# Tuning a nanobody against an LpdD-like protein

The surface this nanobody covers is mostly helical, a patch of alanines, valines and other nonpolar side chains flanked by several glutamates. It belongs to our target, an LpdD-like chaperone-like domain-containing protein from Eubacteriales. All structures and binding outcomes here come from a prediction model, and none has been measured.

Target: MPQAEFRYEEEQLKIEIQWMGEDLCIRFYGGDRGHIGSIAMAEPRPSLTGSGQTSATVSVYTYSGHKDDIVASSVAREVAAELNRKCVVIVGIHYDHFTQERLAAVNRIAAQIPVMAEEAYGAIH

Starting nanobody: QLQLVESGGGLVQAGGSMRLSCAASRNFRLYEVGWHRQAPGKQRELVAKILSFYEYYADSVKGRFTISRDNTKNTVYLQMNSLKVEDTAVYYCAAYRPFGDPDYWGQGTQVTVSS

Modelled complex:
């Protein structure tokens, strides 16, 4: 049965992937408290290198000086390029004490989001 | 069914540099790819790994080794600088997806660092 929304949680971090038709809305949030820190919008496009591979154009809006913008833009770029679909990625991660281990975990889990999106998309189709 | 072939190993003097290549038989863009090494009499250890924009390095190689990926060539590289005798080992490339697929391993390439 196709999933209307894919959900995953690890280390207080929540990932929610929803399809809006063929496009994706992705939320990555949590820690001690979730919020909206940054929004990245990505659109697939042919690569500028002429390789024939899909690339992406990304725009980012950030509500605060958090590194959420880097995570949001990185995830959006990879999802749009890999799935060849528009996406919106909303990131909002807050820890009262943001240790180096927590930062590493955020980046590790964020890098898995494109794989999650591809796997969940394949299950629908 | 993913096949991995390592290349680039050989003999190098301490302080030198070497680049290993791991070529895949098909697109492995969403695979996590890691370099492992096994020195004589020791357990195999993870050296570096890459998934999308995430890179990891073992403490023993941080600042000296760099993992990178060229998806147009289905190849992952390990650039090894400031090599030490202790880096002598057979280096293996491994790939897996976080969900579903079994791990795939290459057959390894020997790196020998002489003093």
């Amino acid at each position: 049965m196709p999933q209307a929304e894919f959900r995953y949680e690890e280390e207080q971090l929540k990932i929610e992937i929803q399809w809006m038709g063929e496009d994706l809305c992705i939320r990555f949030y949590g820690g001690d408290r979730g919020h909206i820190g940054s929004i990245a919008m990505a659109e697939p496009r042919p690569s500028l290198t002429g390789s024939g591979q899909t690339s992406a154009t990304v725009s980012v809006y950030t509500y605060s000086g958090h590194k959420d913008d880097i995570v949001a833009s990185s995830v959006a770029r990879e999802v749009a390029a890999e799935l060849n679909r528009k996406c919106v990625v909303i990131v909002g991660i807050h820890y009262d004490h943001f240790t180096q281990e927590r930062l590493a975990a955020v980046n590790r889990i964020a890098a898995q989001i494109p794989v999650m999106a591809e796997e969940a998309y394949g299950a629908i189709h | 069914q993913l096949q991995l072939v390592e290349s680039g190993g050989g003999l190098v003097q301490a302080g030198g540099s070497m680049r290993l290549s791991c070529a895949a038989s098909r697109n492995f863009r969403l695979y996590e790819v890691g370099w492992h090494r096994q020195a004589p009499g020791k357990q195999r250890e993870l050296v570096a790994k890459i998934l999308s924009f995430y890179e990891y390095y073992a403490d023993s190689v941080k600042g000296r080794f760099t993992i990178s990926r060229d998806n147009t060539k289905n190849t992952v590289y390990l650039q090894m600088n400031s090599l030490k005798v202790e880096d002598t080992a057979v280096y293996y490339c491994a790939a897996y997806r976080p969900f579903g697929d079994p791990d795939y391993w290459g057959q390894g390439t020997q790196v020998t660092v002489s003093s």

Numbering runs sequentially along each chain, not by an antibody scheme. The nanobody's L30 in CDR1, L51, F53 and Y54 in CDR2, and P98 and F99 in CDR3 cover the patch. Its R29 forms a salt bridge with target E82, and its R97 with target E118 and E119.

## Round 1: L51->T and F53->Y

In CDR2, L51 rests on target A111 and Q112, and F53 on target S74, V75, A110 and A111. With both changed, predicted affinity is far lower than for the starting design. The nanobody cannot be placed reliably, but both changes bring a hydroxyl to a largely nonpolar surface, where burial is probably costly.

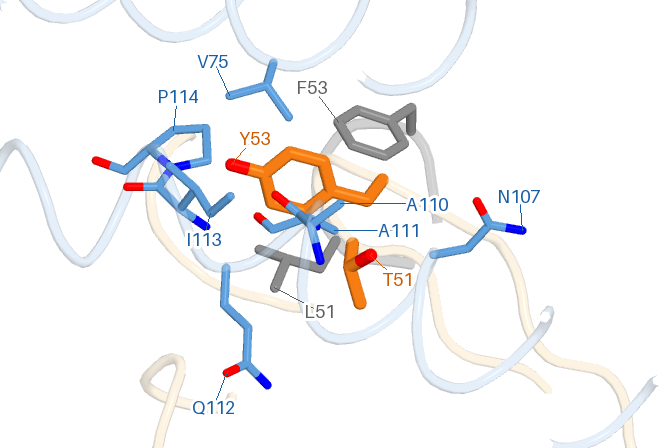
L51->T and F53->Y laid onto the earlier pose, with old side chains gray, new ones orange, and target residues including V75, A111 and Q112 blue. Only one of the repeated predictions is pictured each time, with dashes for its possible hydrogen bonds; the description keeps to bonds found in a majority of the models.

## Round 2: L30->R and L51->F

Binder L30 lies against target E82, V115 and E118, and L51 against target A111 and Q112. This variant is expected to be a much weaker binder. Its position is uncertain; arginine may suit the valine poorly despite the nearby acids, or phenylalanine may be too bulky.

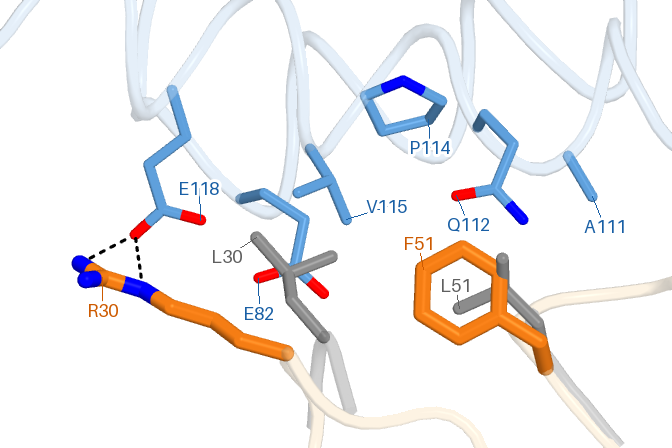
L30->R and L51->F near target E82, A111, Q112, V115 and E118.

## Round 3: Y54->F and R97->S

Binder Y54 leans on target N107 and R108, while R97 pairs with target E118 and E119. Predicted affinity is far lower. No dependable complex emerges. Serine cannot keep the salt bridges, though the missing tyrosine hydroxyl could also matter.

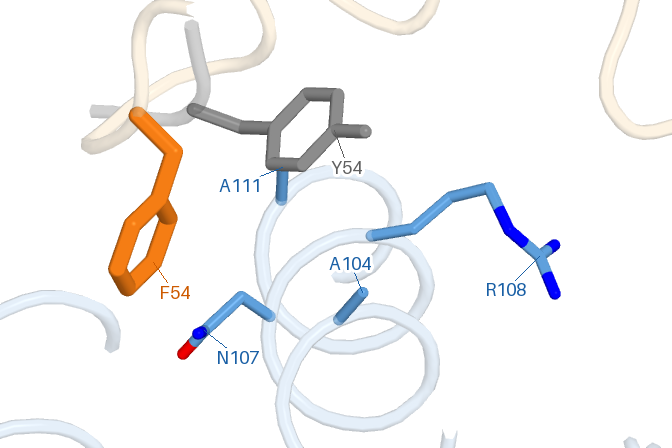
Y54->F beside target N107 and R108.

## Round 4: F53->L and Y54->D

These neighboring CDR2 rings span the target from S74 and V75 across to N107, R108, A110 and A111. Replacing both gives a much lower predicted affinity. The new contacts are unreadable, but losing two broad, flat packing surfaces is a plausible cause.

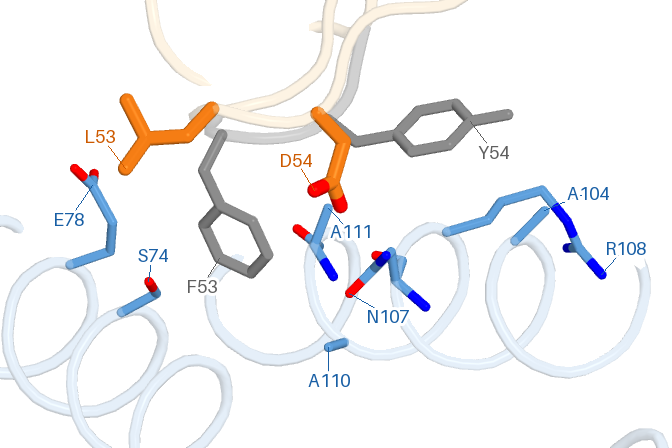
F53->L and Y54->D laid onto the earlier pose, near target S74, N107, R108 and A111.

## Round 5: Y54->H and P98->L

Binder Y54 meets target N107 and R108, and P98 sits on target V115. The model expects far weaker binding and settles on no clear placement. Histidine offers a smaller ring, and removing proline may loosen CDR3.

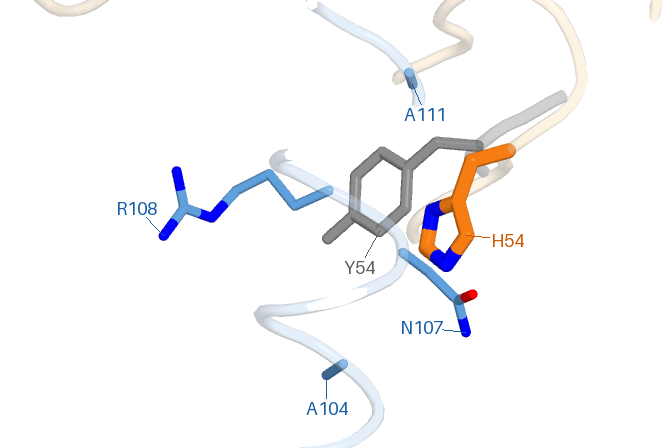
Y54->H laid onto the earlier pose, beside target N107 and R108.

## Round 6: L30->M and F53->I

Binder L30 touches target V115 and two glutamates, while F53 covers the area around target V75 and A110. Predicted affinity is again far lower, with no trustworthy pose. Both replacements are nonpolar, which suggests that shape matters at one or both sites.

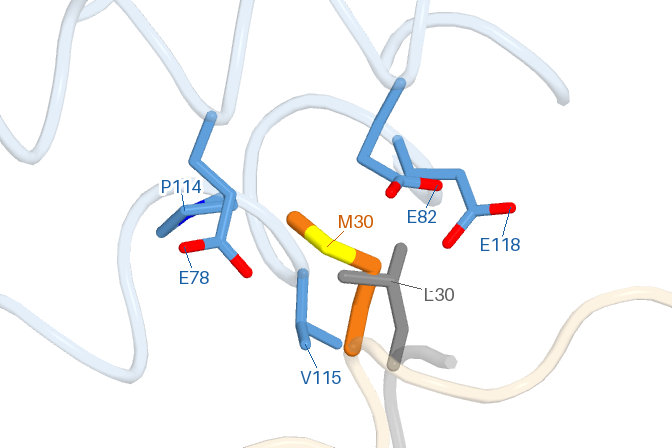
L30->M among target E82, V115 and E118.

## Round 7: F53->L and R97->K

The F53 ring lies over small target residues, and binder R97 bridges to target E118 and E119. The result is expected to bind much more weakly. Its geometry is unresolved, but keeping nonpolar character and charge seems insufficient without the ring, arginine's forked tip, or both.

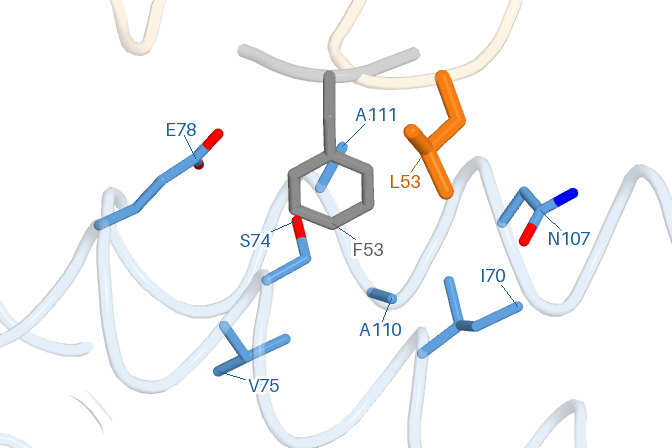
F53->L facing target S74, V75, A110 and A111.

## Round 8: Y54->L and R97->Y

Binder Y54 contacts target N107 and R108, and R97 the target's E118 and E119. Predicted affinity falls steeply, so the starting sequence remains the best design so far. There is no reliable pose to inspect, though the lost charge and the lost CDR2 ring are both suspects.

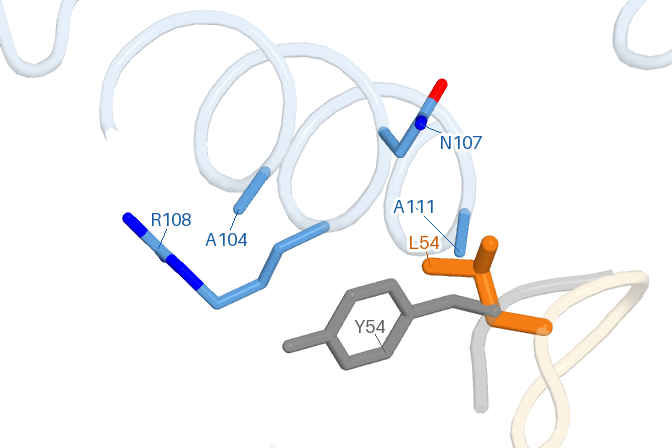
Y54->L near target N107, R108 and A111.

## Round 9: G100->R and P102->R

Neither CDR3 residue touches the target consistently. With arginine at both positions, predicted affinity is far higher, and both changes carry forward. R100 forms a salt bridge with target E119, while binder R97 gives up target E118. The new ion pair probably helps. R102 finds no lasting partner, but could contribute through loop shape or general attraction to an acidic surface.

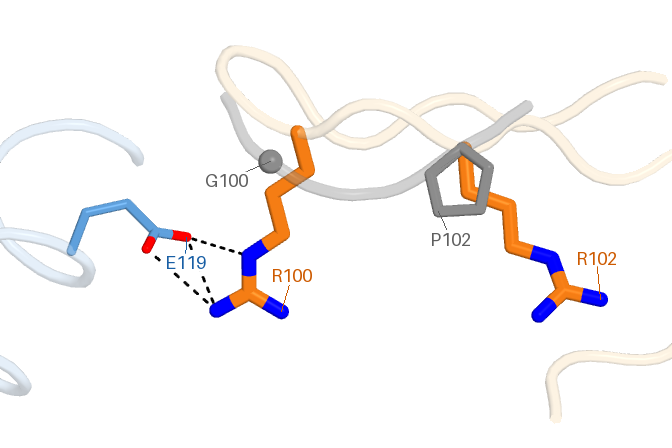
G100->R and P102->R with target E119.

## Round 10: L30->I and Y54->V

In the best design so far, L30 touches target E82, P114, V115 and E118, and Y54 still meets target N107 and R108. This variant is expected to be a far weaker binder. I30 keeps only the glutamates, V54 trades target R108 for A111, and binder F99 leaves target Y8. Binder S52 gains packing against target A111, but side chains branching close to the backbone seem to cover the patch less well.

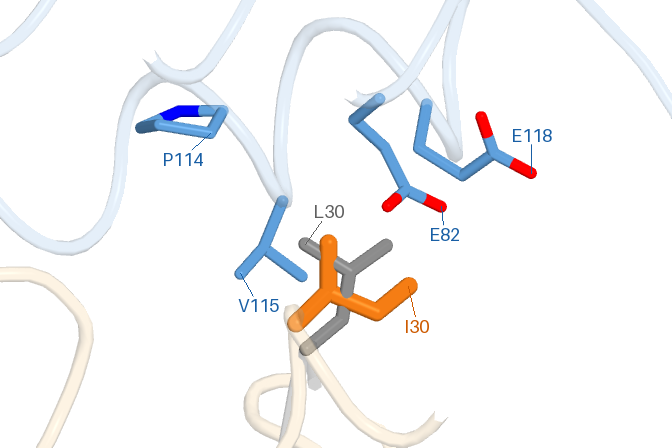
L30->I near target E82, P114, V115 and E118.

## Round 11: S52->G and D103->E

S52 in CDR2 grazes target E78 and A111, and D103 in CDR3 has no regular partner. Predicted affinity is higher, making this the best design so far. G52 only brushes E78, and E103 stays unengaged. However, binder F53 gains packing against target E78 and N107, plus a backbone hydrogen bond to E78. Glycine may let the loop settle differently, although binder R29 loses a salt bridge it had acquired to target E78, and L30 loses target P114.

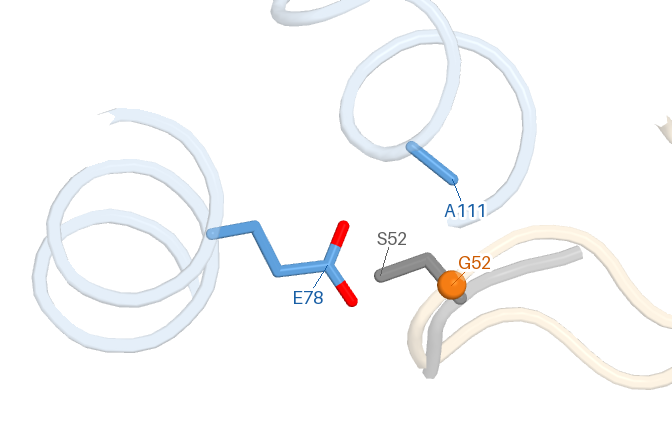
S52->G beside target E78 and A111.

## Round 12: L51->N and P98->V

Binder L51 covers target A111 and Q112, and P98 covers target V115. Far weaker binding is predicted, and the nanobody has no convincing placement. Asparagine may be too polar for leucine's site, and valine lacks proline's backbone constraint.

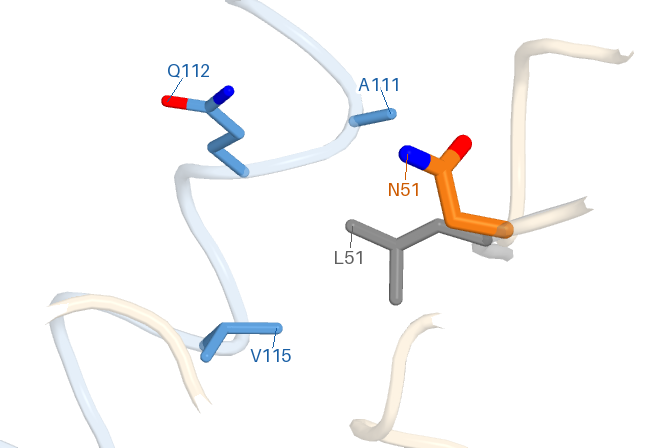
L51->N near target A111, Q112 and V115.

## Round 13: F53->P and R97->H

Binder F53 now contacts target S74, V75, E78, N107, A110 and A111, while R97 rests on target V115 and pairs with E119. Predicted affinity is much lower, with the pose undetermined. Proline removes the aromatic ring and may disturb the backbone hydrogen bond, and histidine is shorter than arginine and mostly neutral.

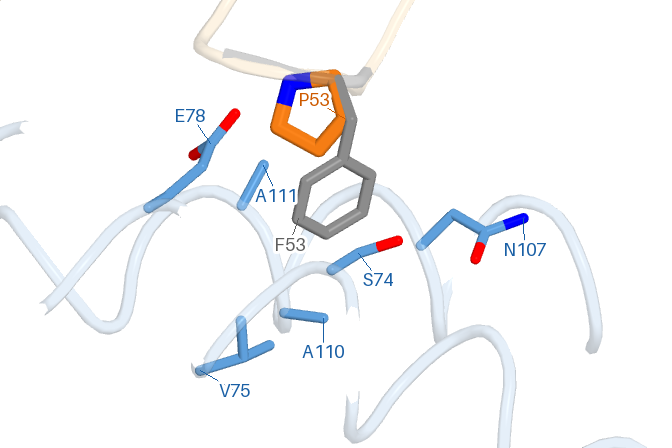
F53->P laid onto the earlier pose, near target V75, E78 and A110.

## Round 14: G52->L and E55->T

In CDR2, G52 only skims target E78, and E55 makes no persistent contact. The variant is expected to be a stronger binder, and both changes are kept. L52 lies against target E78 and P114, and binder R29 regains its bridge to E78. Meanwhile F53 loses its hydrogen bond and target N107, and binder T72 leaves target Q53. Leucine probably fills spare space. T55 has no partner, but removing a negative charge may also help.

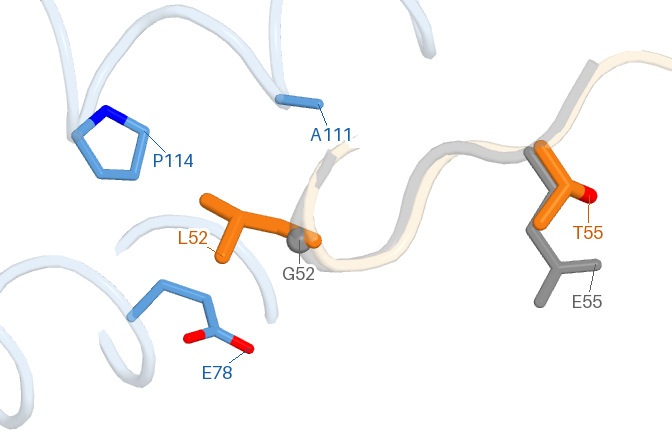
G52->L and E55->T with target E78, A111 and P114.

## Round 15: L52->A and R100->G

Binder L52 contacts target E78 and P114, and R100 pairs with target E119. Predicted affinity is lower than for the best design so far. A52 no longer reaches P114, G100 cannot form the salt bridge, and binder F99 loses target V115. New contacts from binder L30, T72 and R97 to target P114, S51 and E118, respectively, apparently do not compensate.

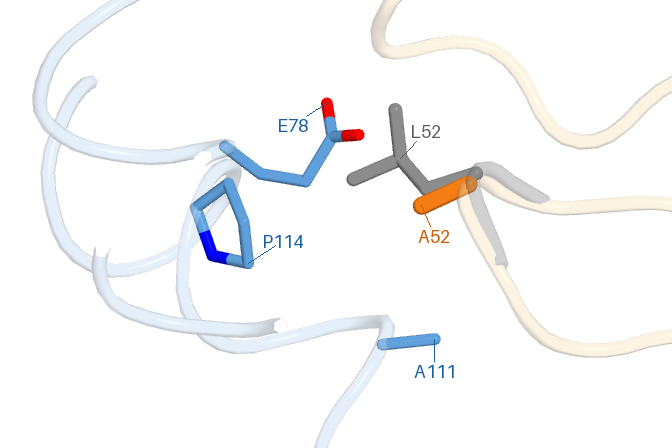
L52->A near target E78, A111 and P114.

## Round 16: L52->N and R102->P

Binder L52 again starts against target E78 and P114, while R102 has no fixed partner. The model expects a weaker binder. N52 keeps E78 and hydrogen-bonds to the backbone of target A111, but loses P114, and binder P102 stays unengaged. The hydrogen bond may not repay the lost packing, or the lost charge may matter.

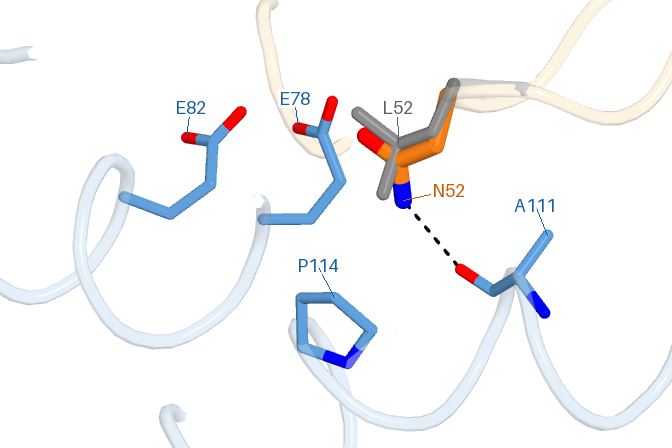
L52->N among target E78, E82, A111 and P114.

## The resulting design

The best design overall comes from round 14, with far higher predicted affinity than the start and a confidently modelled interface. It carries S52->L (by way of glycine), E55->T, G100->R, P102->R and D103->E.

Final nanobody: QLQLVESGGGLVQAGGSMRLSCAASRNFRLYEVGWHRQAPGKQRELVAKILLFYTYYADSVKGRFTISRDNTKNTVYLQMNSLKVEDTAVYYCAAYRPFRDREYWGQGTQVTVSS

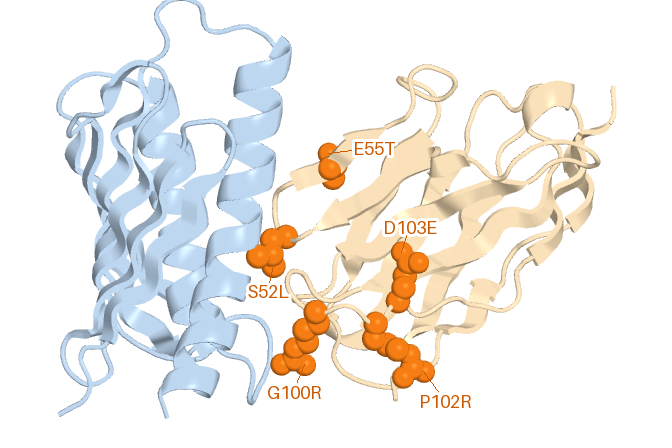
The final complex, with the target pale blue, the binder pale orange, and side chains that differ from the start as orange spheres.

## What this target wants

The predictions favor a closely fitted nonpolar core. That means binder leucines at 30 and 51 over target V115 and A111, F53 across target V75 and A110, Y54 along target N107 and R108, and P98 and F99 around target V115. Leucine at binder position 52 extends this core to target P114.

Around the core they favor positive charge, with binder R29 facing target E78 and E82, and R97 and R100 facing target E119.

They disfavor removing the CDR2 rings, putting polar groups in the core or replacing R97, and even conservative pairs of changes at these sites fare poorly. Because every round changes two residues, the preference at any single position remains an inference. Still, every predicted gain comes from positions that previously had little or no contact with the target.